# Designing a minibinder against a DUF306 domain

The starting design is an 84-residue minibinder with helices and strands, and it has no reliably predicted position on its target, a DUF306 domain-containing protein from Arenimonas sp. SCN 70-307. All structures and binding effects here are model predictions, not experimental findings.

Target sequence: MEPEAAESADGNAGAGAADAPAWQGVTWQIIEAGGAAVPEGSPASIEFNIEGQVTGNSGCNRFTGGYVAEGDGLTFQPIAGTRMMCPPEAMAVETAVFAVLQGQARVSVDADGRLVVEGAGGTLVAVPAN

Starting design: QDFRDEFREEALSGEYEEYLSELASASSATALSMLREEAEELDDAFVVVYRDSNGNRVAALYGDIYNDELGGYPYPLLEVELND

Modelled complex:
Amino acid sequence: MEPEAAESADGNAGAGAADAPAWQGVTWQIIEAGGAAVPEGSPASIEFNIEGQVTGNSGCNRFTGGYVAEGDGLTFQPIAGTRMMCPPEAMAVETAVFAVLQGQARVSVDADGRLVVEGAGGTLVAVPAN
Amino acid sequence: QDFRDEFREEALSGEYEEYLSELASASSATALSMLREEAEELDDAFVVVYRDSNGNRVAALYGDIYNDELGGYPYPLLEVELND
């Protein structure tokens, strides 16, 4: 049996194969969701860990779900989260964030080091958190 | 006094992270069992299953807390999209 990763210039054999994607394992502070700026004081954040979990704060609620990555493509798996009520502006951020985390999306880190996740429900932009 | 205030503090601290991860990765039957057990530990809590606007089946844990001015209003505590 030929593991796809081993067959396609995987970890140690291929250039950069031992390198995790630049967006993985980093806690990202969300600064824009759905085309609207996220307020500076917002707890909105997202992280993609190496175990295939996407976790973070929607701007109001904690969430966790699965994801599958293939190249720059992401497929979001079922999400679980808390469902607190927050002020309207925080709820608007939450709605925009969750809209991005549906179905399939593309992920990249731009030249300025920002995370960009482009999904059918909108786009999320984030910067590395301290 | 208010169960919602205590739940909010726990949610903000991230105490539910591992529980949420287990819910999200569980089968529908297991996720429902987990939520129903949680509801039994809370006064006036219950579980609802519905379809969201994206077509996902969702299980939600609700609290049923009374407000003297408005009577009782169910409010959501947490939810998970189900793996069907």

Each candidate is made from the current lead, the best design so far, and compared with it. Residues belong to the binder unless marked as the target's.

## Strand 3 and helix 2

Should I prioritize Leu77→Asn with Leu78→Ile when choosing which binders to make?

Result: No, predicted binding falls, and the starting design remains the current lead. These neighbours in strand 3 become a polar residue and a β-branched one. Neither design settles on the target, so there are no contacts to explain the drop.

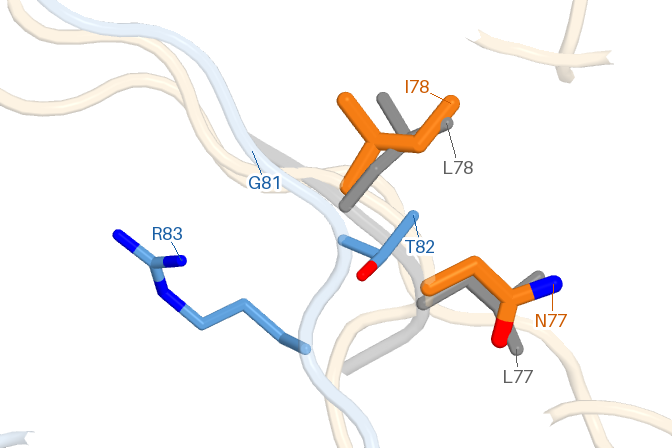
Leu77→Asn and Leu78→Ile with target Gly81, Thr82 and Arg83, showing old side chains in gray, new ones in orange and target residues in blue. Throughout, dashed lines are the polar contacts of just the one model drawn; the discussion ignores those that don't recur across predictions.

Is the Glu17→Asp variant predicted to bind the target more strongly?

Result: Yes, it appears to, and it becomes the current lead. The binder now takes up a defined position, with Asp17 in helix 2 forming a salt bridge to target Arg62. Aspartate keeps glutamate's negative charge on a shorter, less flexible side chain, which may hold the charge in place more readily.

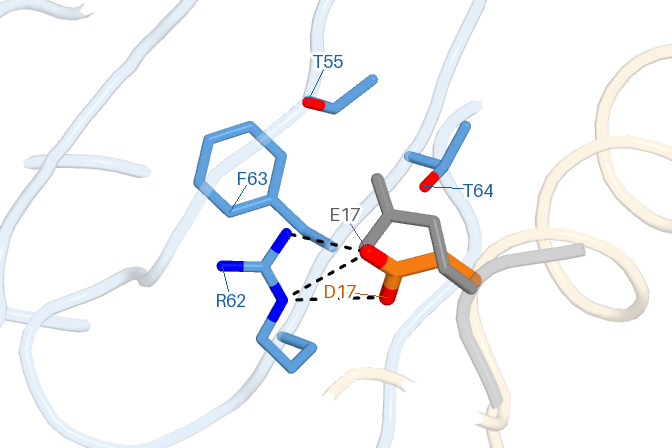
Glu17→Asp with target Thr55, Arg62, Phe63 and Thr64.

Is predicted binding lost with Ala24→Leu and Glu81→Gln?

Result: Yes, it declines, and both are set aside. In the current lead, Ala24 in helix 2 rests against target Ile79. Glu81 in strand 3 lies on target Pro78, pairs with the backbone of target Ile79 and hydrogen-bonds to target Gln102. The candidate has no dependable placement. Leucine may be too bulky where alanine fits, though this pair cannot separate the two effects.

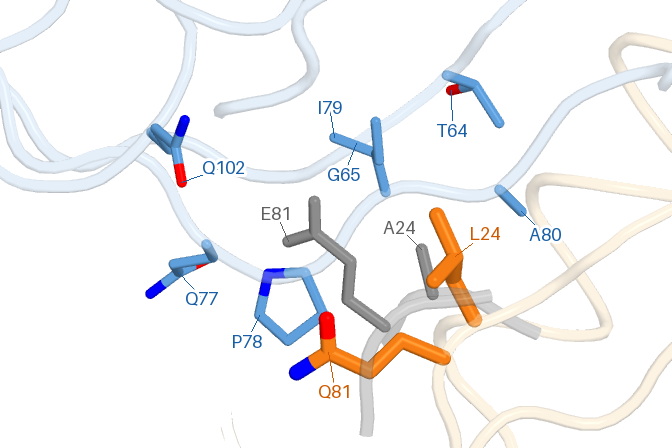
Ala24→Leu and Glu81→Gln with target Thr64, Gly65, Gln77 to Ala80 and Gln102.

Is the variant with Tyr16→Phe and Ala24→Tyr expected to keep, gain or lose binding?

Result: It is likely to lose a great deal, and the current lead stands. Before these helix 2 substitutions, Tyr16 touches target Thr82 and Ala24 touches target Ile79; afterwards the binder's position is uncertain. A large ring at position 24 could crowd the target, but the removal of Tyr16's hydroxyl may also matter.

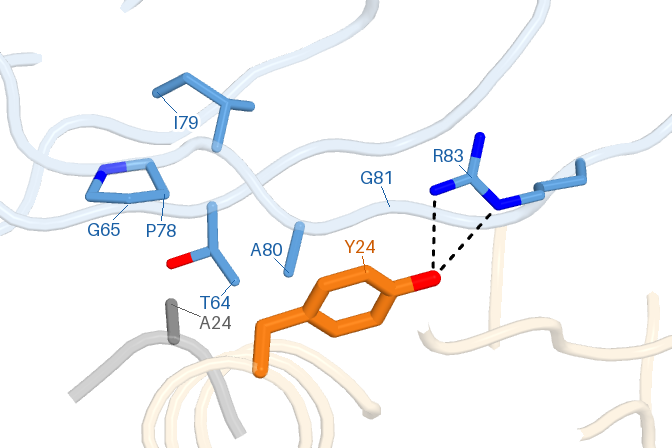
Ala24→Tyr with target Thr64, Gly65, Pro78 to Gly81 and Arg83.

I'm planning to introduce Arg4→Met and Glu81→Gln. What happens to predicted binding?

Result: It increases, and both substitutions enter the current lead. Position 4 in helix 1 has no lasting target contact before or after. The uncharged Gln81 keeps the contact with target Pro78 and the hydrogen bonds to the backbone of target Ile79, and now also packs against that isoleucine. Its bond to target Gln102 goes, as does Leu70's contact with target Met85.

Neither substitution can take the credit alone. Since glutamine is tolerated here, however, Ala24→Leu looks the likelier cause of the earlier decline.

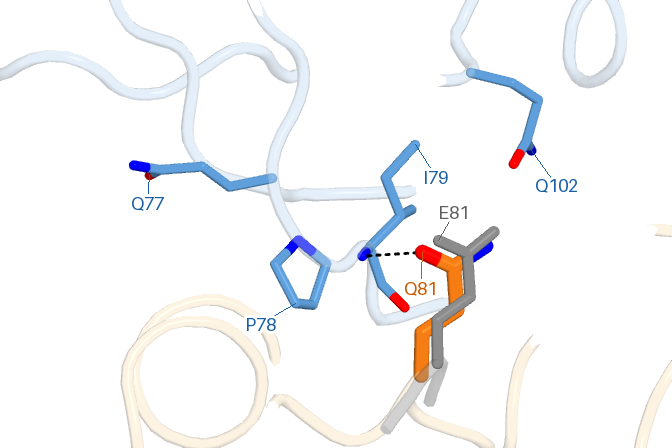
Glu81→Gln with target Gln77, Pro78, Ile79 and Gln102.

Should I prioritize Asp17→Val with Leu78→Pro?

Result: No, predicted binding falls, so neither is kept. Val17 still lies against target Arg62 but cannot form a salt bridge. Where Leu78 rests on target Thr82, Pro78 only grazes target Gly81 and Thr82, and proline generally suits a strand poorly. Ala11 also loses its packing on target Thr82 and Met84. New contacts, from Tyr16 to target Thr82 and Tyr62 to target Arg83, apparently do not compensate.

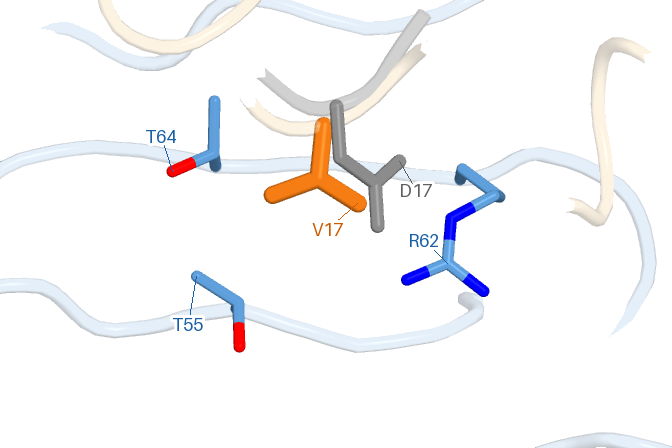
Asp17→Val with target Thr55, Arg62 and Thr64.

Is the variant with Leu20→Val and Gln81→Arg predicted to bind more strongly?

Result: No, it appears to bind much more weakly and is dropped. In the current lead, Leu20 in helix 2 covers target Arg62, Ala80 and Gly81, while Gln81 sits against target Pro78 and Ile79. The candidate cannot be placed with confidence. Valine is shorter and less favorable in helices, and arginine adds length and positive charge, so either could be responsible.

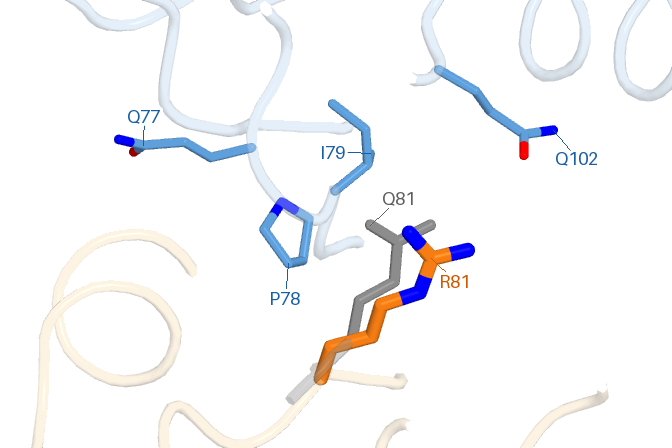
Gln81→Arg with target Gln77, Pro78, Ile79 and Gln102.

## Helix 1 and other interface positions

Is predicted binding lost with Arg8→Asn and Asp17→Ser?

Result: Yes, it declines steeply, leaving the current lead unchanged. Arg8 in helix 1 lies along target Met84 and hydrogen-bonds to the backbone of target Met85, while Asp17 pairs with target Arg62. With short, neutral residues at both positions, no clear binding arrangement emerges. Two anchors have probably been removed together.

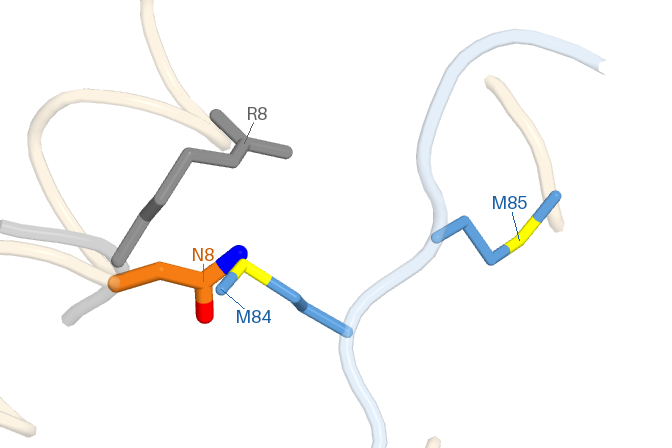
Arg8→Asn with target Met84 and Met85.

Is the Arg8→Ser variant expected to keep, gain or lose binding?

Result: It is likely to lose much of it, and Arg8 stays. Ser8 scarcely reaches target Met84 and makes no hydrogen bond to target Met85. This lone substitution shows that position 8 matters in its own right, presumably because a long side chain is needed to span the gap.

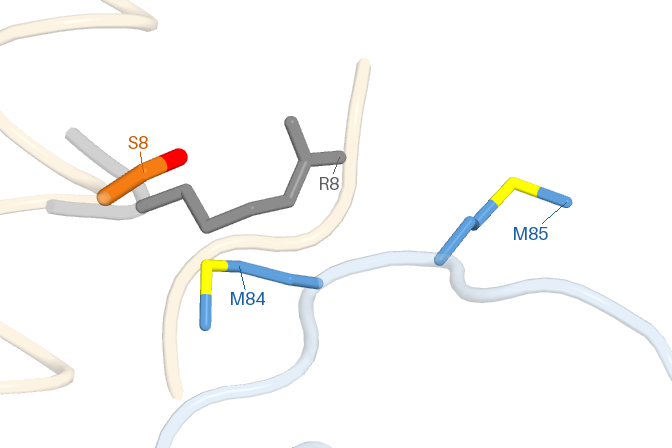
Arg8→Ser with target Met84 and Met85.

I'm planning to introduce Arg8→Met. What happens to predicted binding?

Result: It decreases, though less than with serine, and Arg8 again stays. Methionine preserves the packing on target Met84 but cannot donate a side-chain hydrogen bond to the backbone of target Met85. The comparison suggests that arginine contributes both through its long hydrocarbon stem and through its polar tip.

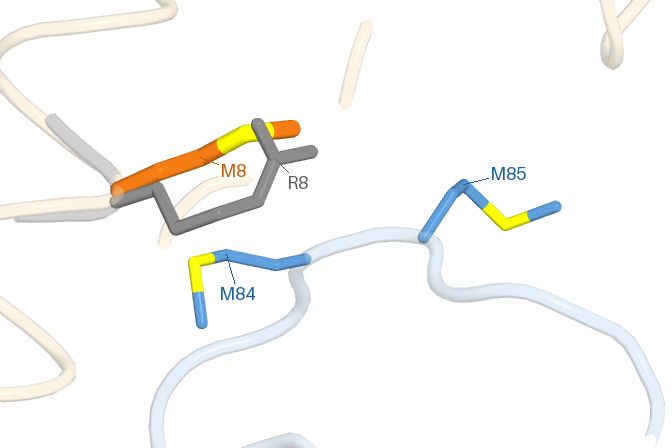
Arg8→Met with target Met84 and Met85.

Should I prioritize Ala11→Gly with Leu78→Ile?

Result: No, predicted binding falls sharply, and the pair is discarded. Ala11 in helix 1 nestles against target Thr82 and Met84, whereas Gly11 only brushes target Arg62. Ile78 touches target Thr82 as leucine does, and Gln81 loses its packing on target Ile79. Glycine is a plausible cause, as it removes a methyl group and tends to loosen helices, but it is not tested alone.

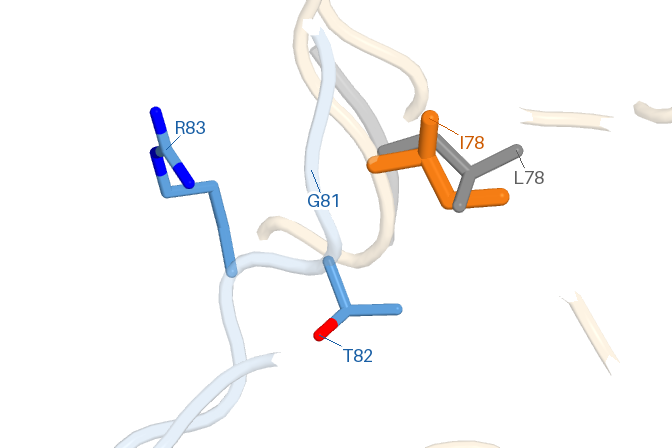
Leu78→Ile with target Gly81, Thr82 and Arg83.

## The helices, strand 3 and the loops

Is the Leu20→Phe variant predicted to bind more strongly?

Result: Yes, it appears to, and it becomes the current lead. Leu20 touches target Arg62, Ala80 and Gly81; Phe20 lies across target Ala80, Gly81 and Thr82. A flat ring seems well suited to this stretch, where small side chains leave the backbone accessible.

The surroundings shift too. Leu12 gains packing on target Asn61 and Arg62, and Asp17 gains a hydrogen bond to target Thr55. Ala11 eases away from target Thr82 and Met84, and Leu77 loses its backbone bond to target Arg83.

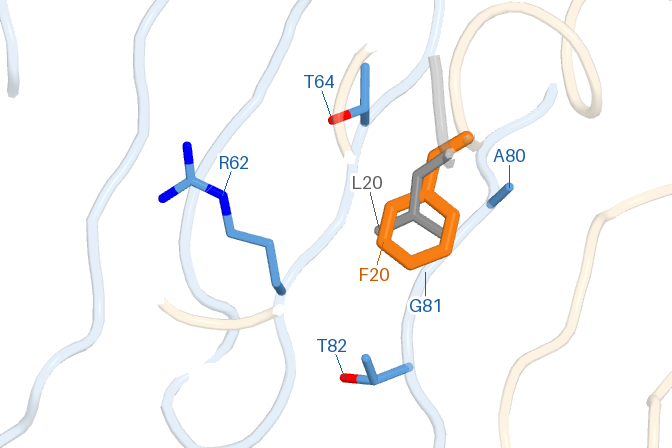
Leu20→Phe with target Arg62, Thr64, Ala80, Gly81 and Thr82.

Is predicted binding lost with Leu78→Met and Glu79→Ala?

Result: No, it is gained, and both strand 3 substitutions are carried forward. Met78, like the leucine it replaces, only skims target Gly81, Thr82 and Arg83. Ala79 gives up glutamate's salt bridge to target Arg83, yet still packs against it and keeps the backbone bond to target Gly81.

Elsewhere, Leu23 meets target Ala80 and Leu77 regains its backbone bond to target Arg83. Good strand pairing may be worth more here than that salt bridge, although neither substitution is isolated.

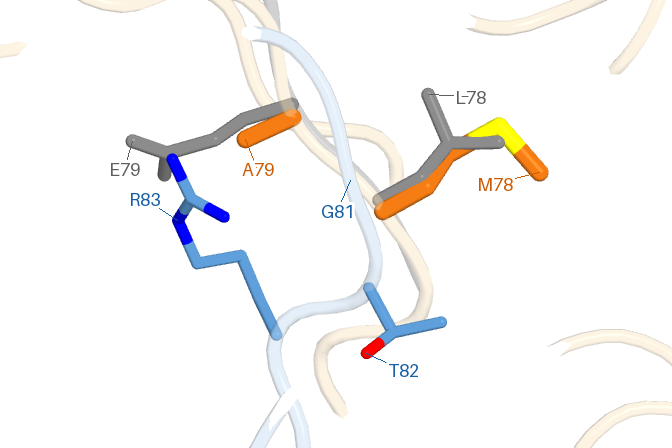
Glu79→Ala and Leu78→Met with target Gly81, Thr82 and Arg83.

Is the Ala11→Val variant expected to keep, gain or lose binding?

Result: It is likely to lose a great deal, so Ala11 is retained. Alanine makes only glancing contact with target Arg62 and Thr82 in the current lead, and valine packs against both. Tyr75 also gains contact with target Met84 and a hydrogen bond to the backbone of target Met85, while Leu12 loses target Met84.

These mostly added contacts do not explain the drop. Valine, like glycine, favors helices less than alanine does, which could account for both results at this position.

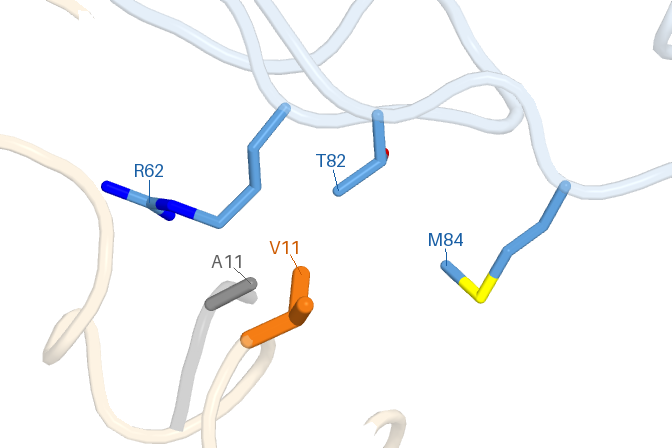
Ala11→Val with target Arg62, Thr82 and Met84.

I'm planning to introduce Phe20→Tyr and Ala24→Asp. What happens to predicted binding?

Result: It decreases sharply, and the current lead stands. Phe20 covers target Ala80 to Thr82 and Ala24 meets target Ile79, but the candidate has no trustworthy placement. Both substitutions put polar groups into close packing contacts, where shedding water may be costly. Every replacement tried for Ala24 is larger and fares worse, though always alongside another substitution.

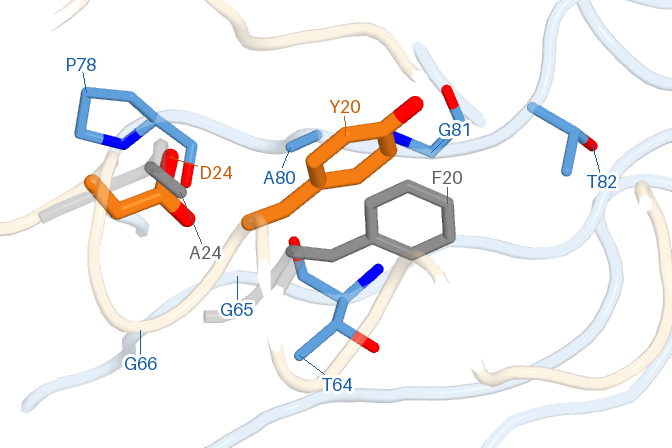
Phe20→Tyr and Ala24→Asp laid onto the earlier design's pose, with target Thr64 to Gly66, Pro78 and Ala80 to Thr82.

Should I prioritize Gly63→Pro with Pro76→Ala?

Result: Yes, predicted binding rises, and this candidate becomes the current lead. Both positions are in loops, and position 63 has no persistent target contact either way. Ala76 keeps proline's packing on target Arg83 and adds a backbone hydrogen bond to it, while Leu77 loses its own. Alanine has the backbone NH that proline lacks, which may help, and Pro63 may stiffen its loop; their shares are unknown.

Asp52 gains a salt bridge to target Arg83, and Leu70 returns to target Met85. Phe7 moves from target Thr82 to target Met84, which Leu12 leaves.

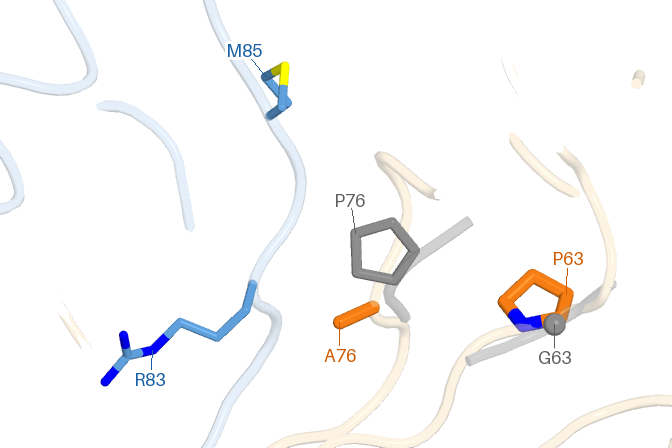
Pro76→Ala and Gly63→Pro with target Arg83 and Met85.

Is the variant with Asp17→Glu and Phe20→Leu predicted to bind more strongly?

Result: No, it appears to bind more weakly and is not kept. Glu17 preserves the salt bridge to target Arg62 but lacks aspartate's hydrogen bonds to target Thr55 and Thr64. Leu20 touches target Ala80 and Gly81 without reaching target Thr82.

Phe7 gains contact with target Thr82 and Leu77 a backbone bond to target Arg83. However, Leu12 loses target Asn61, Asp52 loses its salt bridge to target Arg83, and Asn54 loses a hydrogen bond to the backbone of target Thr95. The outcome agrees with the earlier single substitutions favoring Asp17 and Phe20.

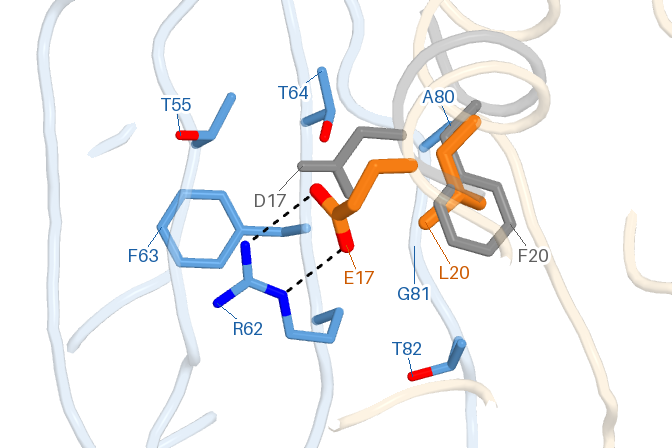
Phe20→Leu and Asp17→Glu with target Thr55, Arg62 to Thr64 and Ala80 to Thr82.

## The whole interface

The best design overall carries Arg4→Met, Glu17→Asp, Leu20→Phe, Gly63→Pro, Pro76→Ala, Leu78→Met, Glu79→Ala and Glu81→Gln. It is predicted to bind far better than the starting design, with a confidently modelled interface.

Final design: QDFMDEFREEALSGEYDEYFSELASASSATALSMLREEAEELDDAFVVVYRDSNGNRVAALYPDIYNDELGGYPYALMAVQLND

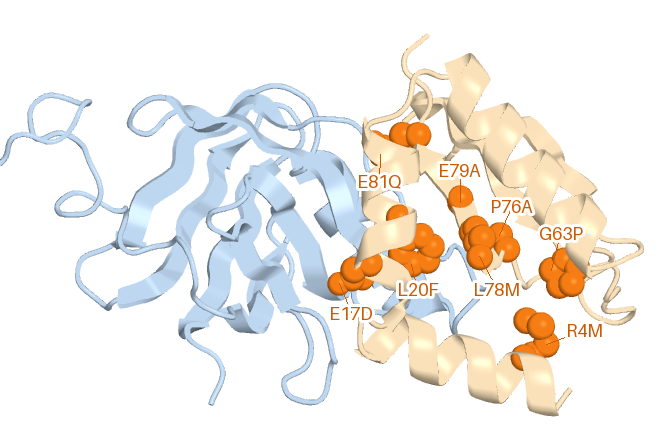
The whole final complex, with the target in pale blue, the binder in pale orange and side chains that differ from the start as orange spheres.

The predictions favor a binder that runs alongside the target's loop from Pro78 to Met85. Pro74, Ala76, Ala79 and Gln81 pair backbone to backbone with target Met85, Arg83, Gly81 and Ile79, respectively. Asp52 supplies a counter-charge for target Arg83, while Asn54 and Asn56 hydrogen-bond to target Thr95 and Gln102.

On helix 2, the predictions favor a short acidic residue at position 17, to meet target Arg62, Thr55 and Thr64. They also favor a nonpolar ring at position 20 over target Ala80 to Thr82, and probably a small residue at position 24 against target Ile79. On helix 1, they favor alanine at position 11 and arginine at position 8, which in the final design packs on target Met84 and hydrogen-bonds to the backbone of target Cys60.

They argue most directly against shortening Arg8, removing its polar tip or placing valine at position 11. With less certainty, because those substitutions come in pairs, they also disfavor neutralizing Asp17, putting glycine at position 11, shrinking or hydroxylating the side chain at position 20, and adding bulk or charge at position 24.